Biochemist: The target is YunG from Gammaproteobacteria: MKPSIDDVLKALQESWSLESTEEPENWTPSNPSRGQCGISSLIINDYFGGKLVLWKVFLRGEQVGFHYSNELPGGTPFDSTGDQFWESEELKEPSPFERPDKPPKNGAERYLNLSNLVRSKLENYRAEVKVST

The starting design is a nanobody: ELQLVESGGGLVQAGGSLTVSCAASGFILGLYSMGWSRQAPGKERELVAYIKSGGGTRYEDTVKGRFTISRDNAKNTLYLQMNSLKPEDTAMYYCARILGRGKEADYWGQGTQVTVSG

Computed backbone of the complex, before any changes:
């Protein structure tokens, strides 16, 4: 059975850690999505397809980085990590693109590890539902 | 089908208190950033309170210290406790599911009217 987007989002939120973030210096337990957008968008895409969306990140008018989110099939935007940003940060210029065939050059291990944790969480959710019914 | 249904609005005297509620269906409310916006007649809608999926809260300066956003994940319900109400708080209050940094909502409720007299 294919998981719902809520199931995958829940699994992501329960799995984010210092080991999965690309910004360990900015990551806190109270902002667990910080630095997770690249690999989280790939995992959303693994389950639901669609496109990735690239954003530019600005701080006080200067570009300081990039952000990834999703465009689900049918064109619906989805951003599992959009709440990570500080108030001084602005996201601009969304650009949808097709997921590359090759794995990411950086973060391949973090992606694989997070993907495995998400899969384990989803399997446990299925087991819990079966027991409850 | 995703739905947000506000309730608990009404008429209250200045200095009074009121809690408005938002029942969510079709998604797990606690996984998303959620907010309350308000719109007075002839004015633009403004976000007054926001709660991140991780629990952090933010308030517009004019309501800070008087309003409290919270949620009950077991009931899939968002709340706004409003204390020390003023006539300028009179508005239609909307529940919103927030996409991104609290600026874009992808779903809105129908709103509940709060009217502060005196």
């Amino acid at each position: 059975m294919k998981p719902s987007i809520d199931d995958v989002l829940k699994a992501l939120q329960e799995s984010w850690s210092l080991e999965s973030t690309e910004e360990p210096e900015n990551w806190t337990p109270s902002n667990p999505s910080r630095g997770q957008c690249g690999i989280s968008s790939l995992i959303i895409n693994d389950y639901f397809g669609g496109k990735l969306v690239l954003w530019k990140v600005f701080l006080r008018g200067e570009q300081v980085g990039f952000h990834y989110s999703n465009e689900l099939p049918g064109g619906t935007p989805f951003d599992s990590t959009g709440d990570q940003f500080w108030e001084s940060e602005e996201l601009k210029e969304p650009s949808p693109f097709e997921r590359p065939d090759k794995p990411p050059k950086n973060g391949a291990e973090r992606y694989l590890n997070l993907s495995n944790l998400v899969r384990s969480k989803l399997e446990n959710y299925r087991a819990e539902v079966k027991v409850s019914t | 089908e995703l739905q947000l249904v506000e309730s608990g609005g009404g008429l209250v005297q200045a200095g009074g208190s009121l809690t408005v509620s938002c029942a969510a269906s079709g998604f797990i409310l606690g996984l998303y950033s959620m907010g309350w916006s308000r719109q007075a007649p002839g004015k633009e809608r403004e976000l007054v309170a926001y709660i991140k999926s991780g629990g952090g809260t933010r308030y517009e300066d004019t309501v800070k210290g008087r309003f409290t956003i919270s949620r009950d994940n077991a009931k899939n319900t968002l709340y706004l406790q409003m204390n020390s109400l003023k006539p300028e708080d009179t508005a239609m209050y909307y529940c919103a599911r927030i996409l991104g940094r609290g600026k874009e909502a992808d779903y809105w409720g129908q709103g509940t009217q709060v009217t502060v007299s005196g």

Numbering each chain sequentially, how does it sit?

Structural biologist: Every structure and binding effect here is predicted, not measured. In its first binding loop, CDR1, Ile28, Leu31 and Tyr32 lie against the target helix bearing Asp6 and Leu9. CDR2 meets target loop residues Asp83 and Glu87, while CDR3 reaches target Pro77, Phe78 and Phe85.

Biochemist: CDR2's Arg58 forms a salt bridge with target Glu87. Is predicted binding lower or higher with asparagine in its place?

Structural biologist: Higher, so this becomes the parent, the best design so far. Binder Asn58 and Tyr50 both hydrogen-bond to Glu87; the shorter side chain may let the tyrosine approach.

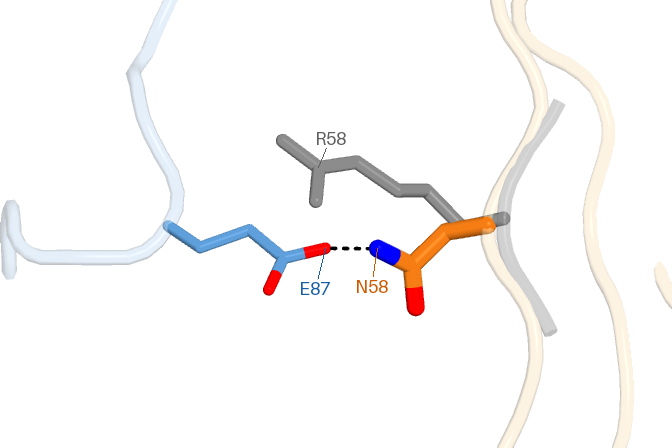
Asparagine in place of Arg58 beside target Glu87, with the old side chain gray, the new orange and the target blue. These views use one predicted model apiece and draw its polar contacts as dashes; only those that persist from model to model count as bonds in the text.

Biochemist: Next come leucine in place of Ile28, which packs against target Asp6, and arginine in place of Tyr32, which hydrogen-bonds to Asp6 and touches target Leu9 and Phe78. True or false: this would outperform the parent?

Structural biologist: False, it is predicted to underperform. Leu28 keeps only a backbone hydrogen bond. Arg32 forms a salt bridge with Asp6 but loses Phe78, so charge may not repay lost packing.

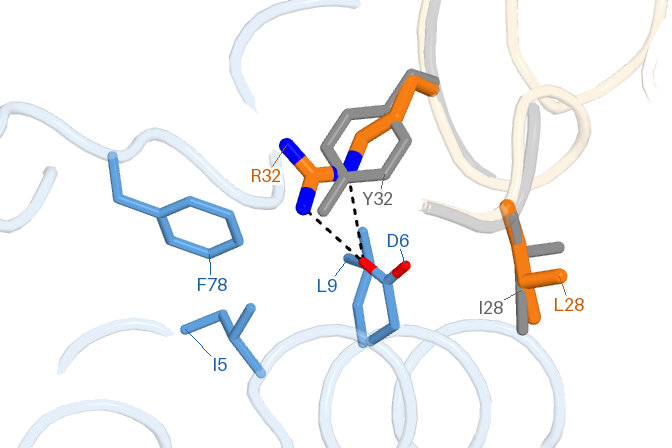
Arginine replacing Tyr32 and leucine replacing Ile28, near target Asp6, Leu9 and Phe78.

Biochemist: Does alanine in place of that same Tyr32, with threonine in place of CDR3's Gly100, which grazes target Gly82, disrupt association?

Structural biologist: Yes, severely, in the prediction. No reliable pose emerges. Losing the aromatic ring is plausibly costly, but neither replacement is isolated.

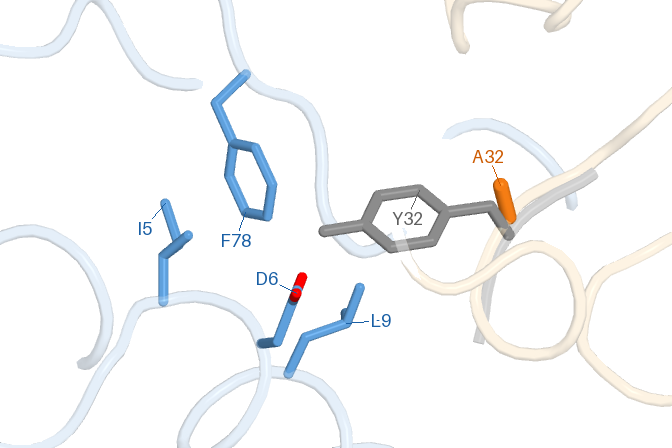
Alanine replacing Tyr32, near target Asp6, Leu9 and Phe78.

Biochemist: Binder Leu31 rests on target Asp6, Leu9 and Lys10, and CDR2's Gly54 skims target Asp83. Is predicted binding lower or higher with glutamine and arginine in their respective places?

Structural biologist: Far lower, with no trustworthy pose to explain it. Glutamine may suit the helix's nonpolar patch poorly, or arginine may crowd CDR2.

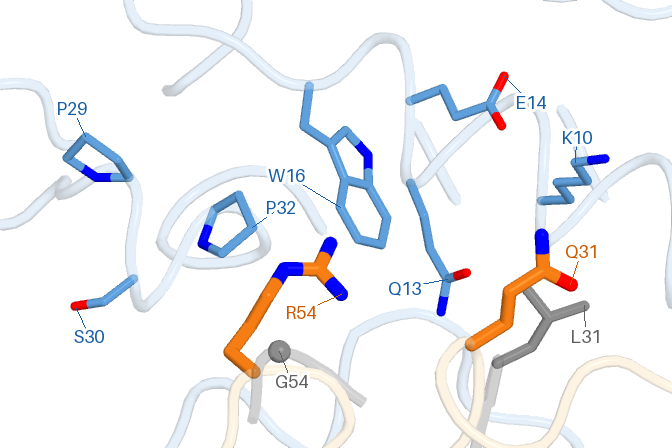
Glutamine replacing Leu31 and arginine replacing Gly54, near target Lys10, Gln13 and Pro32.

Biochemist: CDR3's Gly102 makes no lasting contact. True or false: tyrosine in its place would bind better?

Structural biologist: False, the predictions tie, and the parent stays. Tyr102 leans on target Glu87, but binder Lys52 loses packing with target Asp83, and binder Arg101 its backbone bond to target Gly82. These changes may cancel.

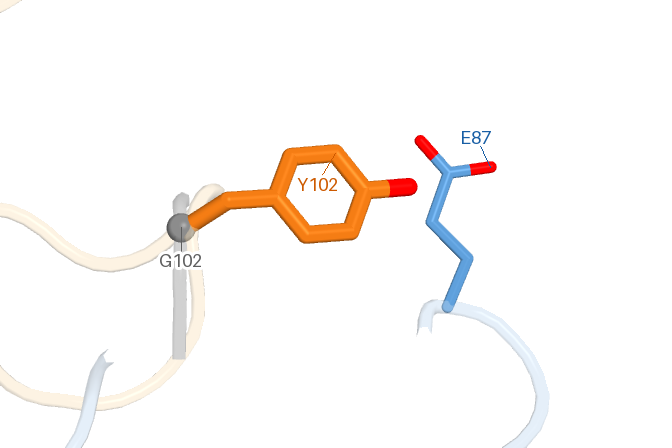
Tyrosine replacing Gly102, beside target Glu87.

Biochemist: Does threonine in place of Arg101, which makes that backbone bond, disrupt association?

Structural biologist: No, modelled association is essentially unaffected, and the parent stands. Thr101 only brushes target Gly82 and Leu91, but binder Lys103 gains a salt bridge with target Glu87, perhaps compensating.

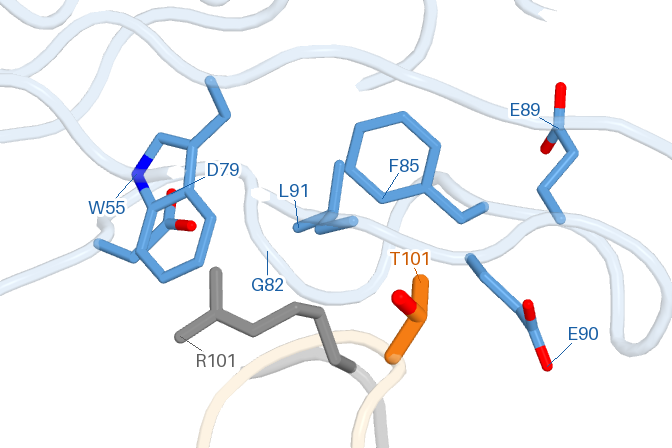
Threonine replacing Arg101, near target Gly82, Phe85 and Leu91.

Biochemist: The next step puts proline in place of CDR1's Ser33 and threonine in place of Gly54, both only grazing target Asp83. Lower or higher?

Structural biologist: Predicted binding is higher, and both carry forward. Pro33 still grazes Asp83, while Thr54 packs against target Pro32. That contact or stiffer loops could be responsible.

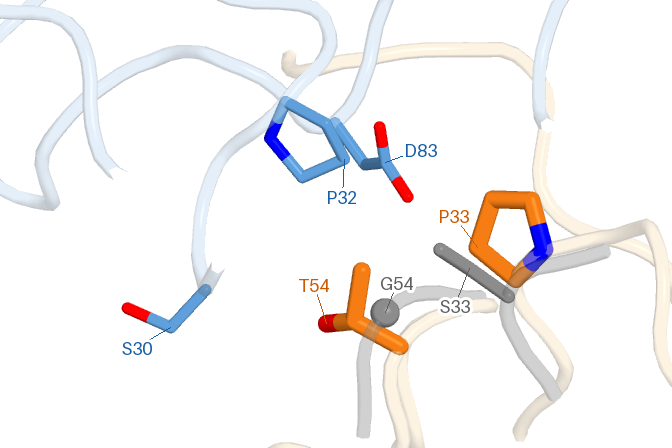
Threonine replacing Gly54 and proline replacing Ser33, near target Ser30, Pro32 and Asp83.

Biochemist: Now take tyrosine in place of Lys52, which hydrogen-bonds to target Asp83's backbone, and asparagine in place of that Thr54. Would this beat the parent?

Structural biologist: No, it is expected to underperform. Tyr52 hardly reaches Asp83, and Asn54 trades Pro32 packing for a hydrogen bond to target Ser30's backbone. Either loss could matter.

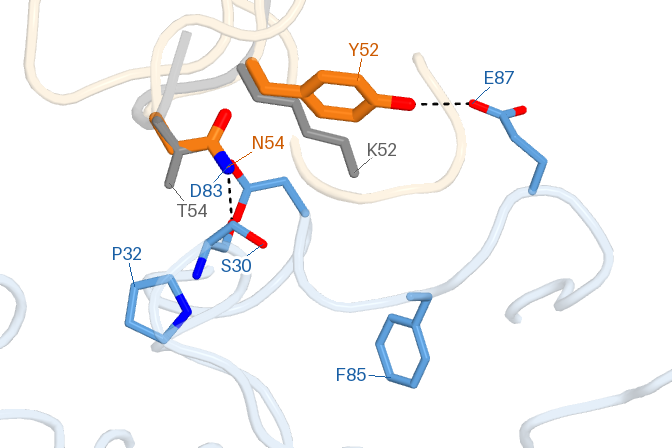
Asparagine replacing Thr54 and tyrosine replacing Lys52, near target Ser30, Pro32 and Asp83.

Biochemist: In this parent, Arg101 also packs against target Phe85, Glu87 and Leu91 and bonds to the backbone there, while Pro33 skims target Asp83. Does threonine in place of each disrupt association?

Structural biologist: No, predicted association is strongly promoted, and both are kept. Thr33 remains peripheral, and Thr101 retains Phe85 and Leu91. The contacts don't explain the gain. Since Thr101 alone tied earlier, removing proline or the changed surroundings may matter.

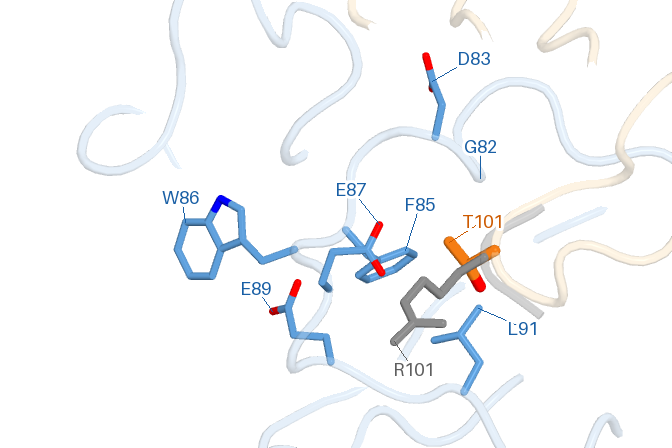
Threonine replacing Arg101, near target Phe85, Glu87 and Leu91.

Biochemist: Is predicted binding lower or higher with phenylalanine in place of Tyr32, still bonded to target Asp6, and isoleucine in place of Thr54, on target Pro32?

Structural biologist: Far lower, without a dependable pose. Both replacements remove a hydroxyl. Phenylalanine cannot make tyrosine's side-chain hydrogen bond, though isoleucine's bulk might also be responsible.

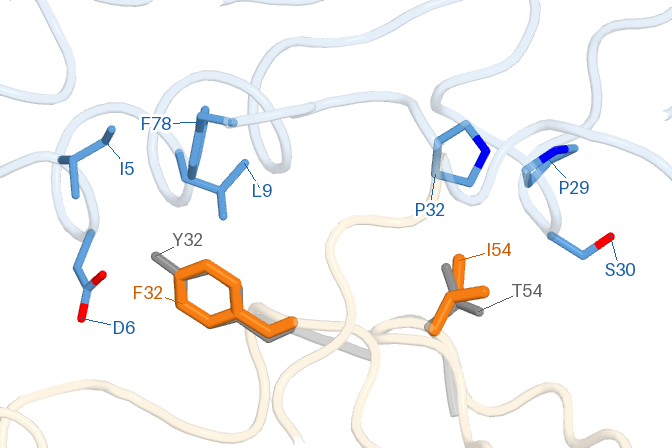
Phenylalanine replacing Tyr32 and isoleucine replacing Thr54, near target Asp6, Leu9 and Pro32.

Biochemist: Consider lysine in place of CDR3's Leu99, lightly touching target Pro77, and asparagine in place of Thr101, on target Phe85 and Leu91. True or false: this would outperform the parent?

Structural biologist: False, computed binding weakens. Lys99 finds no stable partner, and Asn101 swaps its packing for a hydrogen bond to target Glu89's backbone. This surface seems to prefer nonpolar contact.

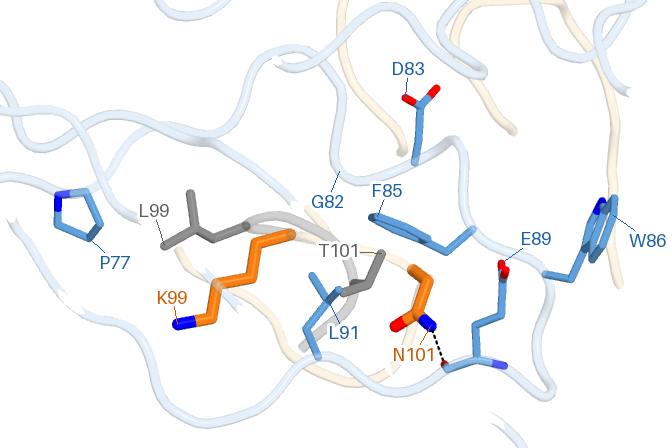
Asparagine replacing Thr101 and lysine replacing Leu99, near target Pro77, Glu89 and Leu91.

Biochemist: Binder Gly100 grazes target Gly82, and Gly102 has no regular partner. Do leucine and tyrosine in their respective places disrupt association?

Structural biologist: No, modelled association is promoted, giving a new parent. Leu100 packs against target Asp83. Tyr102 lies on target strand residues Trp55 and Pro77 and hydrogen-bonds to Ser69, while binder Thr101 bonds to target Asp79. These gains apparently outweigh lost contacts with target Phe78 and Glu87. Tyr102 alone tied earlier and sat elsewhere, so its value may depend on its neighbours.

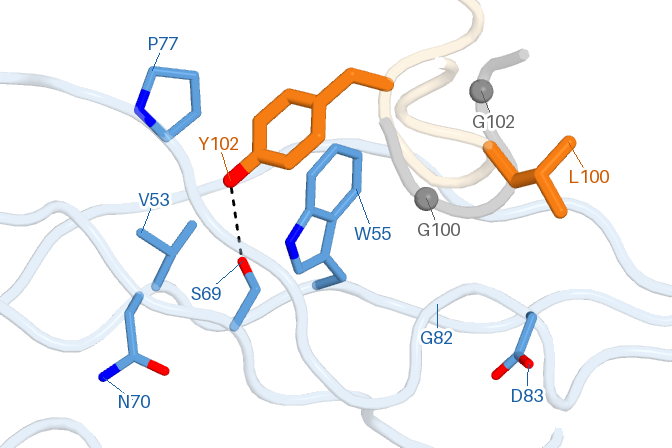
Tyrosine replacing Gly102 and leucine replacing Gly100, near target Trp55, Ser69, Pro77 and Asp83.

Biochemist: Another step puts tyrosine in place of Asn58, hydrogen-bonded to target Glu87, and threonine in place of Leu100, on target Asp83. Lower or higher?

Structural biologist: Predicted binding is lower. Tyr58 scarcely meets Glu87, and Thr100 bonds to target Gly82's backbone. Binder Thr101 loses target Leu91, and Tyr102 its Ser69 bond, suggesting that CDR3 shifts.

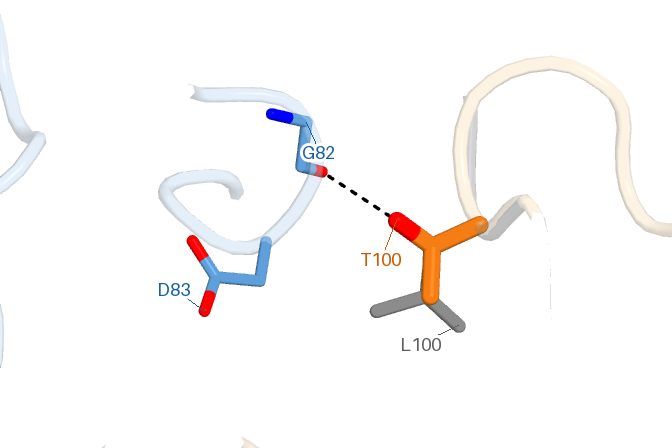
Threonine replacing Leu100, near target Gly82 and Asp83.

Biochemist: CDR2's Ser53 brushes target Gln13 and Asp83, and binder Leu99 now rests on target Pro77. Would asparagine and valine, respectively, outperform them?

Structural biologist: No, the pair is predicted to underperform. Asn53 packs against Gln13, but Val99 loses Pro77, and the Ser69 bond disappears again. Valine may be too short.

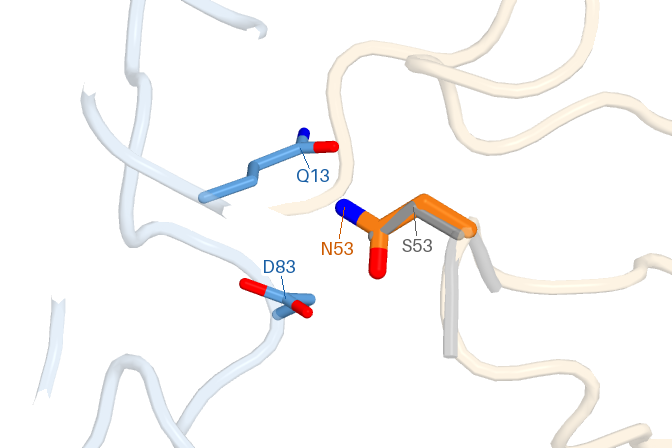
Asparagine replacing Ser53, near target Gln13 and Asp83.

Biochemist: CDR1's Phe27 skims target Asp6, while binder Thr101 engages target Trp55, Leu91 and Asp79. Does histidine in place of each disrupt association?

Structural biologist: Yes, predicted association is disrupted. His27 hydrogen-bonds to Asp6, but His101 keeps only Leu91, and binder Leu99 leaves Pro77. The ring may fit threonine's site poorly.

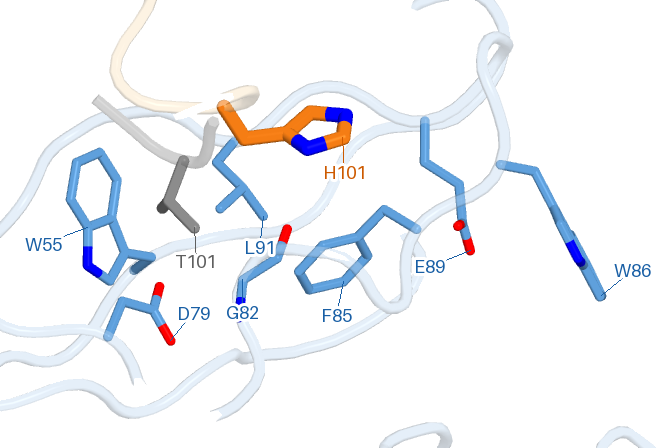
Histidine replacing Thr101, near target Trp55, Asp79 and Leu91.

Biochemist: Which design ranks highest overall?

Structural biologist: The one carrying Thr33, Thr54, Asn58, Leu100, Thr101 and Tyr102. It has a confidently modelled interface and far better predicted binding than the start: ELQLVESGGGLVQAGGSLTVSCAASGFILGLYTMGWSRQAPGKERELVAYIKSTGGTNYEDTVKGRFTISRDNAKNTLYLQMNSLKPEDTAMYYCARILLTYKEADYWGQGTQVTVSG

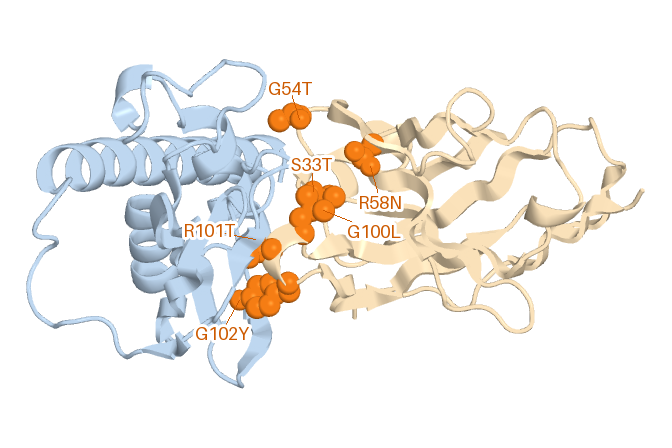
The final complex, with the target pale blue, the binder pale orange and side chains differing from the start as orange spheres.

Biochemist: What does this target want from a binder?

Structural biologist: The predictions favor nonpolar Ile28 and Leu31 against the target helix, with Tyr32 supplying both a ring and a hydrogen bond. In CDR2 they favor Lys52 reaching target Asp83's backbone, compact Thr54 on target Pro32, and small, polar Asn58 beside target Glu87. In CDR3 they favor leucines at 99 and 100, a threonine at 101 that both packs and hydrogen-bonds, and Tyr102 across target Trp55 and Pro77. They disfavor replacing Tyr32, making Leu31 polar, or shortening or charging Leu99, although each of those warnings rests on paired replacements.